A tyrosine on one of the target's helices, with a lysine beside it, offers a binder both an aromatic face and a hydroxyl. The target is a ParB/Sulfiredoxin domain-containing protein from the Terrabacteria group, possibly just one domain of it, and the binder is a nanobody. Every structure and effect on binding here is a computer's estimate, and none is measured.

Target: MRREDLVTHDAQIARVHEIMAVYESMGIAVQYSLRGVPLHDLIATQDAIEREKYPLVLQHVRDGDLNVPIIVEEHFIDDAEVRYVLDGHCRTRAMIELGHSRIEAYVLFSPAGTFNSNFIAVARKYGNIRVKDLKMV

Starting nanobody: QVQLVESGGALVQPGGSLRLSCAASGFPVSIFNMRWYRQAPGKEREWVAGMYPFGDSTSYEDSVKGRFTISRDDARNTVYLQMNSLKPEDTAVYYCNVEGFGDYWGQGTQVTVSS

Predicted starting complex, target first:
Amino acid sequence: MRREDLVTHDAQIARVHEIMAVYESMGIAVQYSLRGVPLHDLIATQDAIEREKYPLVLQHVRDGDLNVPIIVEEHFIDDAEVRYVLDGHCRTRAMIELGHSRIEAYVLFSPAGTFNSNFIAVARKYGNIRVKDLKMV
Amino acid sequence: QVQLVESGGALVQPGGSLRLSCAASGFPVSIFNMRWYRQAPGKEREWVAGMYPFGDSTSYEDSVKGRFTISRDDARNTVYLQMNSLKPEDTAVYYCNVEGFGDYWGQGTQVTVSS
């Protein structure tokens, strides 16, 4: 992964709005906030980390070249906050490996606390695996 | 309405190349897991390649790694599978699949590799 292939802050905000537009088309009101979130309980919406890509992402995170917030979807399930990573699985894994406890995220949420989410369904299909536990392939 | 339409399947000689297309409608391909599967006669459908949201990661079944490349064109809402160095064992119906916006499949496109 070359430096020019890194996601930019502007691209990440555009991704947030693209996701929100899909929810709007389904009649689901979703908001976002930018804030730090705990790392170790984040649930994956993909089933693996790309082995070839990860060392490059790790190096850029370590060097401070890749500090763009991840994207998560936040729900209250059984009175607990549950967060699903929509974008940034490698960045999340890298921050964990570097010993951080928190990561900056665009947090998508509903004022109602939860909503019908396609990403919850994907995460469930993969066994609600936490990003820290994803295999590398 | 979600629709996936595969195209580009053909008869080619061993060592040849093809590019398959999957035109999607009803959802943006950029934010869902897009995948290619194939099914040879008398076999179960098998996963071939996947692309995660925003194109940040791709993955491949071992027998196609280095020969096949998944890609997409967000402006056309289309996913591609570039297949190089084709072998007779690549002969199959190829299917496009979206995961996370339901579990939808295309009708498939036939690829035949024969000398």
């Amino acid at each position: 992964m070359r430096r020019e292939d890194l996601v930019t802050h502007d691209a990440q905000i555009a991704r947030v709005h693209e996701i929100m537009a899909v929810y709007e088309s389904m009649g689901i009101a979703v908001q976002y906030s930018l804030r730090g979130v705990p790392l170790h309980d984040l649930i994956a919406t993909q089933d693996a980390i790309e082995r070839e890509k990860y060392p490059l992402v790790l190096q850029h995170v370590r060097d401070g070249d890749l500090n763009v917030p991840i994207i998560v979807e936040e729900h209250f399930i059984d009175d607990a906050e549950v967060r699903y990573v929509l974008d940034g699985h490698c960045r999340t894994r890298a921050m964990i490996e570097l010993g951080h406890s928190r990561i900056e995220a665009y947090v998508l949420f509903s004022p109602a606390g939860t909503f019908n989410s396609n990403f919850i369904a994907v995460a469930r299909k993969y066994g609600n695996i936490r990003v820290k536990d994803l295999k590398m392939v | 309405q979600v629709q996936l339409v595969e195209s580009g399947g053909a008869l080619v000689q061993p060592g040849g190349s093809l590019r398959l297309s999957c035109a999607a409608s009803g959802f943006p391909v950029s934010i869902f897991n897009m995948r290619w599967y194939r099914q040879a006669p008398g076999k179960e459908r098998e996963w071939v390649a996947g692309m995660y949201p925003f194109g940040d990661s791709t993955s491949y079944e071992d027998s196609v790694k280095g020969r096949f490349t998944i890609s997409r064109d967000d402006a056309r809402n289309t996913v591609y599978l570039q297949m190089n160095s084709l072998k007779p064992e690549d002969t199959a119906v190829y299917y496009c699949n979206v995961e996370g916006f339901g579990d939808y499949w295309g009708q498939g496109t036939q690829v035949t590799v024969s000398s």

Numbering runs sequentially along each chain, without an antibody scheme. All edits are in the binder, and each mutant is compared with the parent, the best design so far.

## Mutant 1: positions 30 and 54

Is p.Ser30Gly/p.Phe54Trp expected to keep, gain or lose binding? Likely to keep it, so the parent stays.

In CDR1, glycine gives up the serine's hydrogen bond to target Glu18. In CDR2, tryptophan retains the phenylalanine's contacts with target Arg15, Ile19 and Asp87 and forms its own hydrogen bond to Glu18. One edit may offset the other.

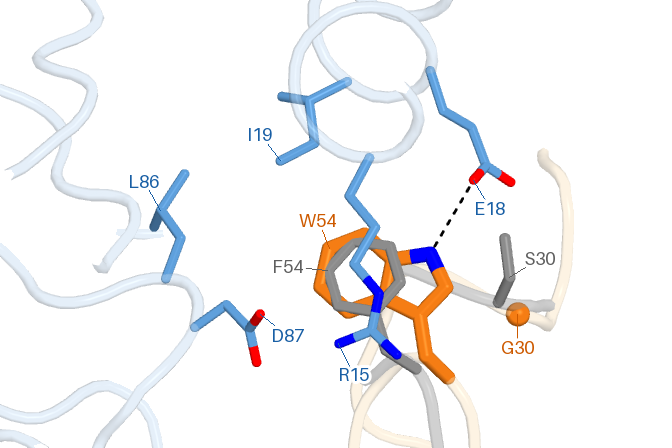
The p.Ser30Gly/p.Phe54Trp edits near target Arg15, Glu18, Ile19 and Asp87, with old side chains gray, new ones orange and target residues blue. Here and below, any dashes link polar atoms that lie close in one sampled model; some don't hold up in repeat predictions, and the text doesn't count them.

## Mutant 2: positions 30 and 53

Does predicted binding survive p.Ser30Tyr/p.Pro53Ile intact? Yes, and it improves greatly. This mutant becomes the parent.

Tyr30 lies against target Glu18 in place of the serine's hydrogen bond. In CDR2, Ile53 settles against target Leu86, which proline only grazed. Binder Phe32 also shifts from target Asn118 to Val22 and Phe119. Greater nonpolar burial plausibly explains the gain, but neither edit can be credited alone.

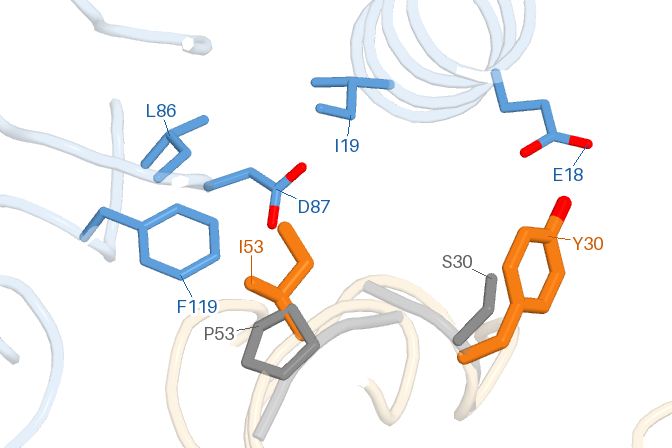
The p.Ser30Tyr/p.Pro53Ile edits with target Glu18, Ile19, Leu86, Asp87 and Phe119.

## Mutant 3: positions 28 and 54

Is the predicted binding of p.Pro28Leu/p.Phe54Tyr tighter, looser or the same? Much looser, and the parent stands.

In CDR1, leucine loses the proline's contact with target Val22. Tyr54 still meets target Arg15 and hydrogen bonds to its backbone and to Glu18, but leaves Ile19 and Asp87. The new polar bonds seem not to repay the lost packing, though either edit could be responsible.

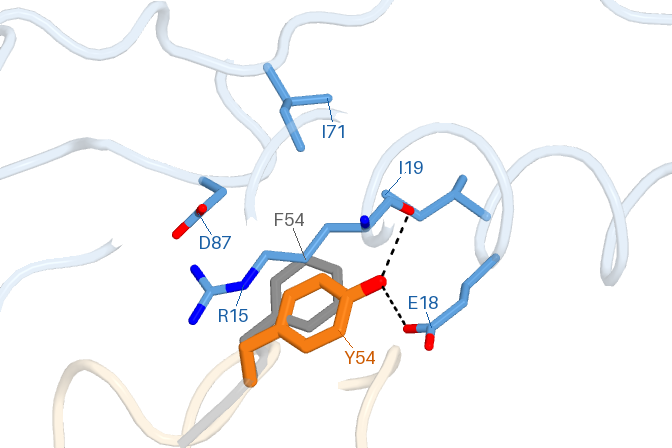
The p.Phe54Tyr edit with target Arg15, Glu18, Ile19 and Asp87.

## Mutant 4: position 54

Is p.Phe54Ile predicted to help, hurt or be neutral? It hurts badly and is dropped.

The parent's ring rests against target Arg15, Ile19 and Asp87. The mutant cannot be placed reliably on the target, so its contacts are unknown. A short, branched side chain presumably cannot replace a flat ring that suits both an arginine and a hydrocarbon neighbor.

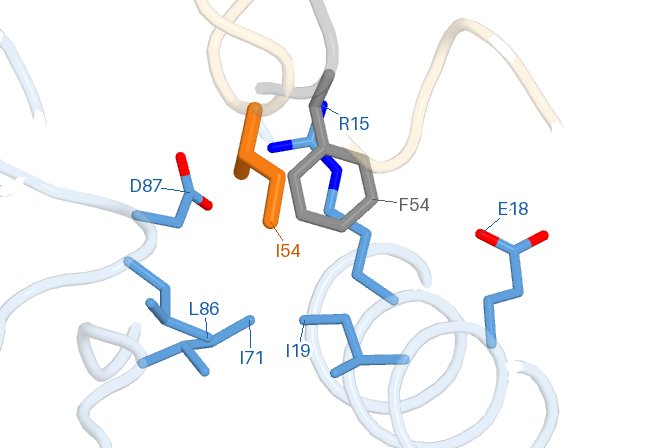
The p.Phe54Ile mutant laid onto the parent's pose, with target Arg15, Ile19 and Asp87.

## Mutant 5: position 57

Is p.Ser57Leu expected to make the binder stickier? No, far less sticky, so serine stays.

This CDR2 serine hydrogen bonds to target Glu50, whereas leucine merely leans on Glu50 and Ala48. Binder Thr58 loses its backbone hydrogen bond to Glu50, and binder Asp56 switches its salt bridge from target Arg15 to Lys53. A bulky, nonpolar group probably unsettles this polar stretch.

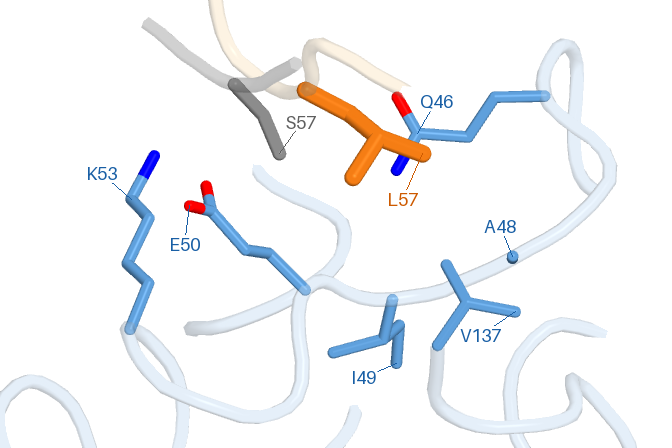
The p.Ser57Leu edit with target Ala48, Glu50 and Lys53.

## Mutant 6: positions 59 and 99

Should we expect p.Ser59Val/p.Glu99Leu to keep, gain or lose binding? Likely to keep it, and neither edit is carried forward.

In CDR2, serine only brushes target Val137, while valine contacts both it and Glu50. In CDR3, leucine retains the glutamate's packing against target Val122, Lys125 and Tyr126, but forfeits the salt bridge to Lys125 and the hydrogen bond to Tyr126. A gain and a loss may be cancelling.

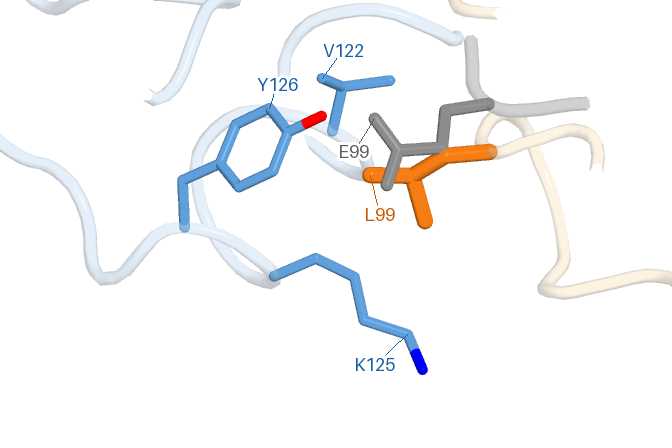
The p.Glu99Leu edit with target Val122, Lys125 and Tyr126.

## Mutant 7: position 101

Does modelled binding come through p.Phe101Asp intact? No, it weakens, and the parent is kept.

This CDR3 residue keeps its backbone hydrogen bond to target Asn118 but loses the ring's contact with Met26. Binder Ile31 also leaves target Ile19, and binder Phe32 leaves Phe119. A small, charged side chain probably suits this largely nonpolar region poorly.

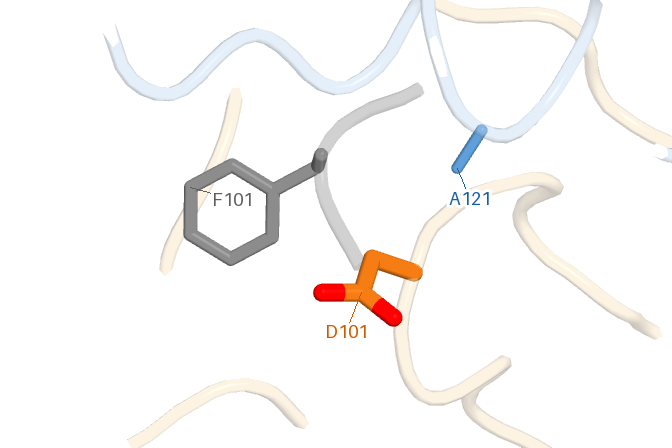
The p.Phe101Asp edit near target Ala121, with the parent laid onto the mutant's pose.

## Mutant 8: position 31

What is the computed verdict on p.Ile31Val: tighter, looser or the same? About the same, so the parent stays.

Like isoleucine, valine in this CDR1 position touches target Ile19 and Val22, so the extra carbon appears dispensable. Binder Ile53 trades target Leu86 for Phe119, and binder Phe101 leaves Met26, without evident cost.

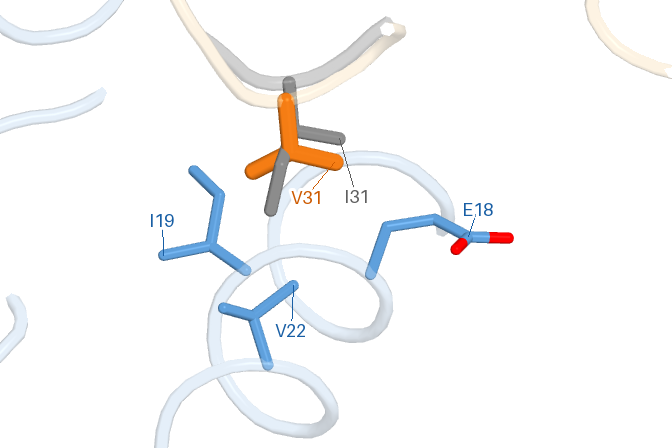
The p.Ile31Val edit with target Glu18, Ile19 and Val22.

## Mutant 9: position 53

How does p.Ile53Leu rate in prediction: helpful, harmful or neutral? Harmful, so isoleucine is retained.

Leucine keeps the contact with target Leu86 and adds Phe119, so the contacts do not explain the loss. Isoleucine's branch near the backbone may shape CDR2 better.

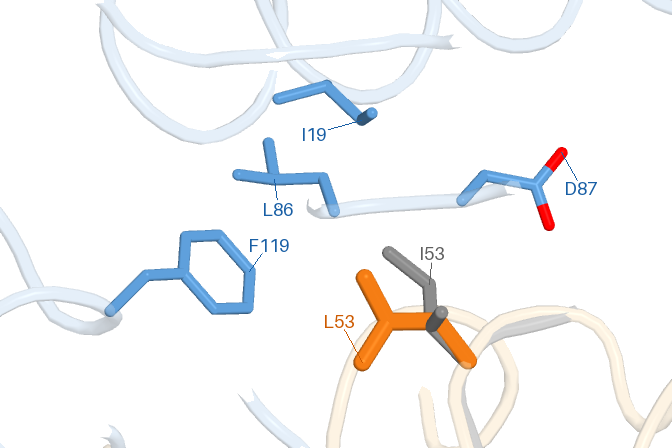
The p.Ile53Leu edit with target Ile19, Leu86, Asp87 and Phe119.

## Mutant 10: position 31

Does p.Ile31Thr make the modelled binder stickier? No, about equally sticky, and the parent is unchanged.

Threonine keeps target Val22 but exchanges Ile19 for Glu18. With both nonpolar and charged neighbors, this position seems to accept a branched side chain with or without a hydroxyl.

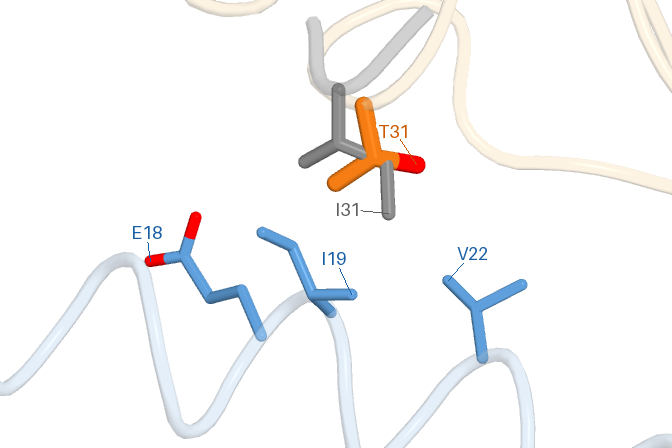
The p.Ile31Thr edit with target Glu18, Ile19 and Val22.

## Mutant 11: positions 33 and 101

Is p.Asn33Ser/p.Phe101Tyr expected to keep, gain or lose binding? Likely to lose a great deal, so both edits are discarded.

In CDR1, the shorter serine loses the asparagine's hydrogen bond to the backbone of target Thr45. Tyr101 rests against target Asn118, giving up the backbone hydrogen bond to it and the contact with Met26. Binder Thr58 also loses its bond to target Glu50. The damage cannot be assigned to either edit alone.

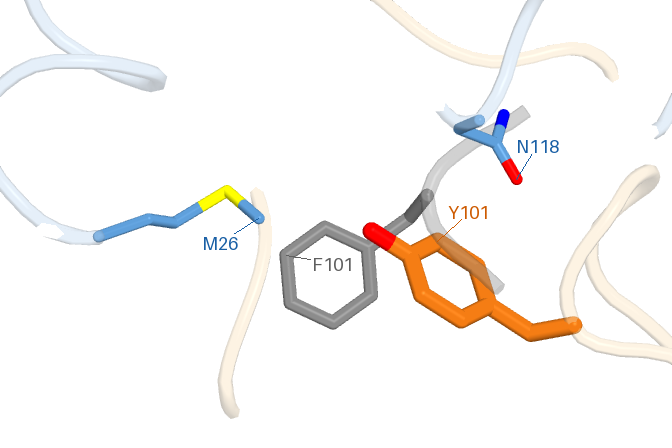
The p.Phe101Tyr edit near target Met26 and Asn118, with the parent laid onto the mutant's pose.

## Mutant 12: position 32

Does predicted binding survive p.Phe32Tyr intact? No, it weakens, and phenylalanine stays.

The parent's CDR1 ring contacts target Val22 and Phe119, but tyrosine keeps only Val22. Binder Phe101 also loses its hold on target Met26 and Asn118. The added hydroxyl may be awkward to bury here, displacing its neighbors.

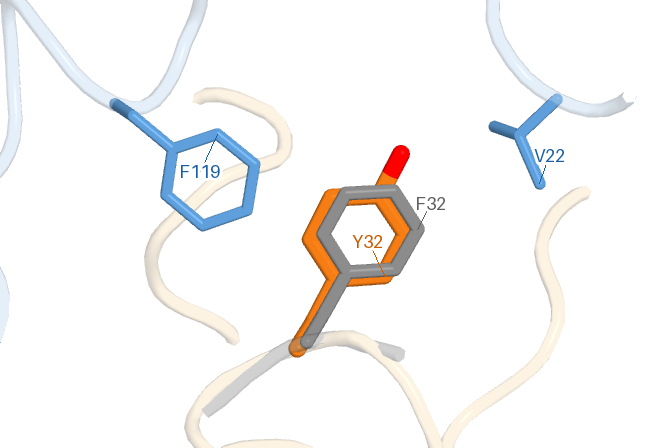
The p.Phe32Tyr edit with target Val22 and Phe119.

## Mutant 13: position 59

Is p.Ser59Thr computed to bind more tightly, more loosely or the same? More tightly, and it becomes the parent.

Where serine scarcely reaches target Val137, threonine sits against both Val137 and Glu50. Its extra methyl probably fills a gap while the hydroxyl keeps it compatible with polar surroundings. Valine makes the same contacts in mutant 6, where the accompanying edit may mask a benefit.

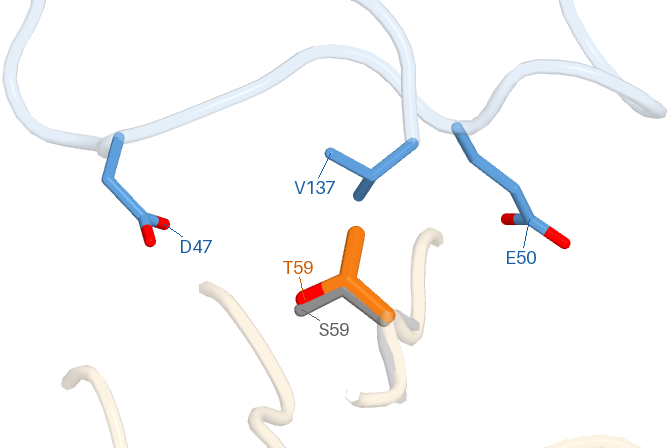
The p.Ser59Thr edit with target Asp47, Glu50 and Val137.

## Mutant 14: positions 35 and 99

Is p.Arg35Tyr/p.Glu99Arg predicted to help, hurt or be neutral? It hurts greatly, and the parent stands.

Position 35, in CDR1, trades a salt bridge with target Asp47 for a hydrogen bond to Tyr126. Arg99 only skims target Val122 and Tyr126, losing the glutamate's packing and its bonds to Lys125 and Tyr126. A positive charge near that lysine is probably unfavorable, though the edits are not separated.

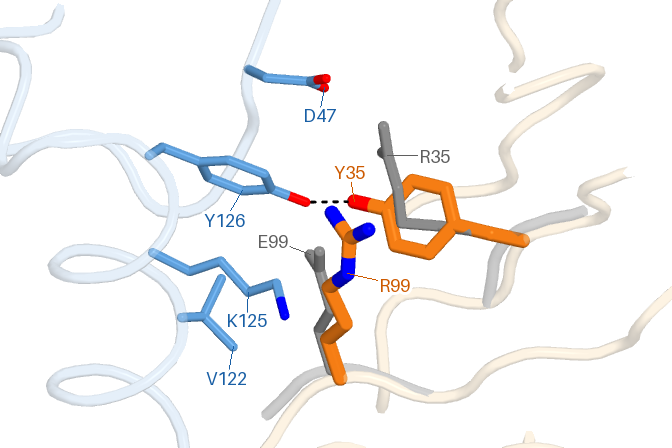
The p.Arg35Tyr/p.Glu99Arg edits with target Asp47, Val122, Lys125 and Tyr126.

## Mutant 15: position 99

Is the binder expected to be stickier with p.Glu99Ile? No, less sticky, so glutamate stays.

Isoleucine lies against target Val122, Lys125 and Tyr126 but can form neither the salt bridge nor the hydrogen bond. Binder Arg35 also loses its bridge to target Asp47. Packing alone seems insufficient, which fits mutant 6 if Val59 compensates for Leu99 there.

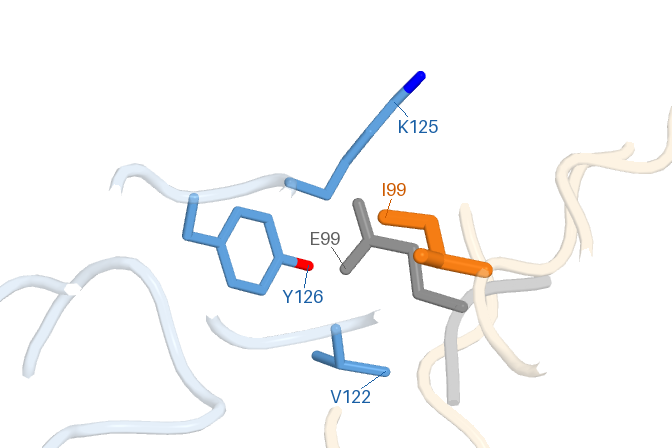
The p.Glu99Ile edit with target Val122, Lys125 and Tyr126.

## Mutant 16: position 56

Is p.Asp56Gln expected to keep, gain or lose binding? Likely to keep it, and the edit is not adopted.

This CDR2 aspartate forms a salt bridge with target Arg15 but sits near the like-charged Asp87. Glutamine removes both interactions and keeps the backbone hydrogen bond to target Lys53. It also hydrogen bonds to target His89 and the backbone of Leu86, Gly88 and His89. The trade appears even.

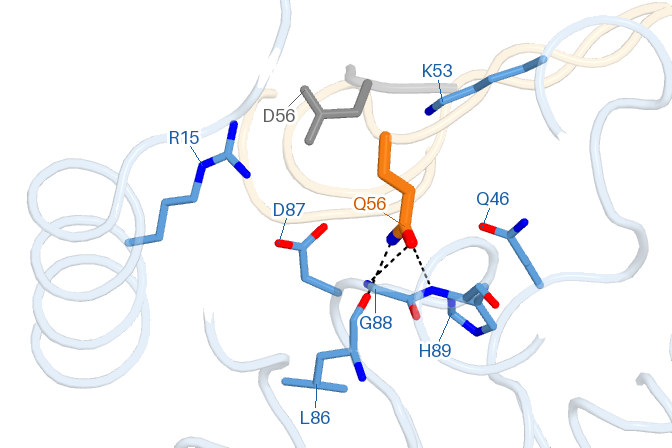
The p.Asp56Gln edit with target Arg15, Lys53, Leu86, Asp87, Gly88 and His89.

## Mutant 17: position 28

Does modelled binding survive p.Pro28Ile intact? No, it weakens sharply, and proline is kept.

Proline nestles against target Val22, which isoleucine hardly reaches. Binder Phe32 leaves target Phe119, and binder Ile53 shifts from Leu86 and Asp87 to Phe119. Leucine also loses Val22 in mutant 3, suggesting that proline's rigid ring holds CDR1 in a useful shape.

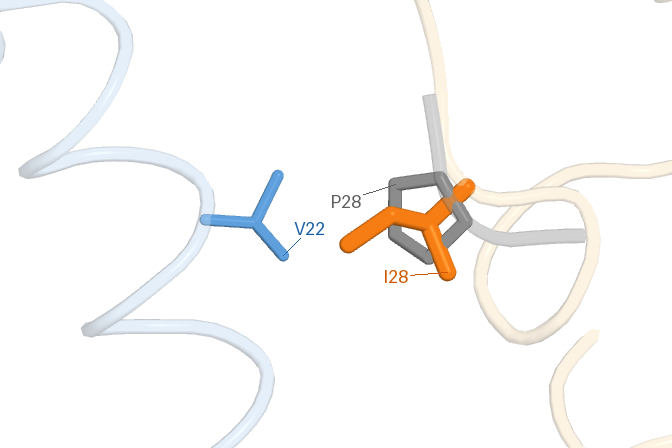
The p.Pro28Ile edit with target Val22.

## What the target wants

The best design is mutant 13, carrying p.Ser30Tyr/p.Pro53Ile/p.Ser59Thr. It has a confidently modelled interface and is predicted to bind far better than the starting nanobody.

Final nanobody: QVQLVESGGALVQPGGSLRLSCAASGFPVYIFNMRWYRQAPGKEREWVAGMYIFGDSTTYEDSVKGRFTISRDDARNTVYLQMNSLKPEDTAVYYCNVEGFGDYWGQGTQVTVSS

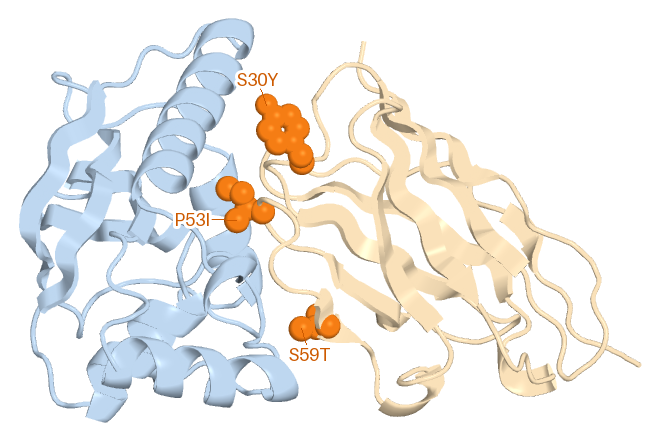
The final complex, with the target pale blue, the binder pale orange and side chains that differ from the start as orange spheres.

The predictions favor nonpolar cover over target Ile19, Val22, Met26, Leu86 and Phe119. On the binder, that means rigid Pro28, phenylalanine at 32 and 101, isoleucine at 53 and an aromatic ring at 54, facing target Arg15. Tyr30 is favored together with Ile53, while position 31 accepts isoleucine, valine or threonine.

Around that patch, they favor polar partners: binder Glu99 for target Lys125 and Tyr126, and small hydroxyl-bearing Ser57 and Thr59 beside target Glu50. Binder Asn33 and Arg35 meet target Thr45 and Asp47, though neither is tested alone. Position 56 takes aspartate or glutamine.

The predictions disfavor replacing binder Pro28 or the ring at 54 with a branched hydrocarbon, placing leucine at 53 or 57, adding a hydroxyl at 32, putting an acid at 101, or removing the acid at 99 without compensation.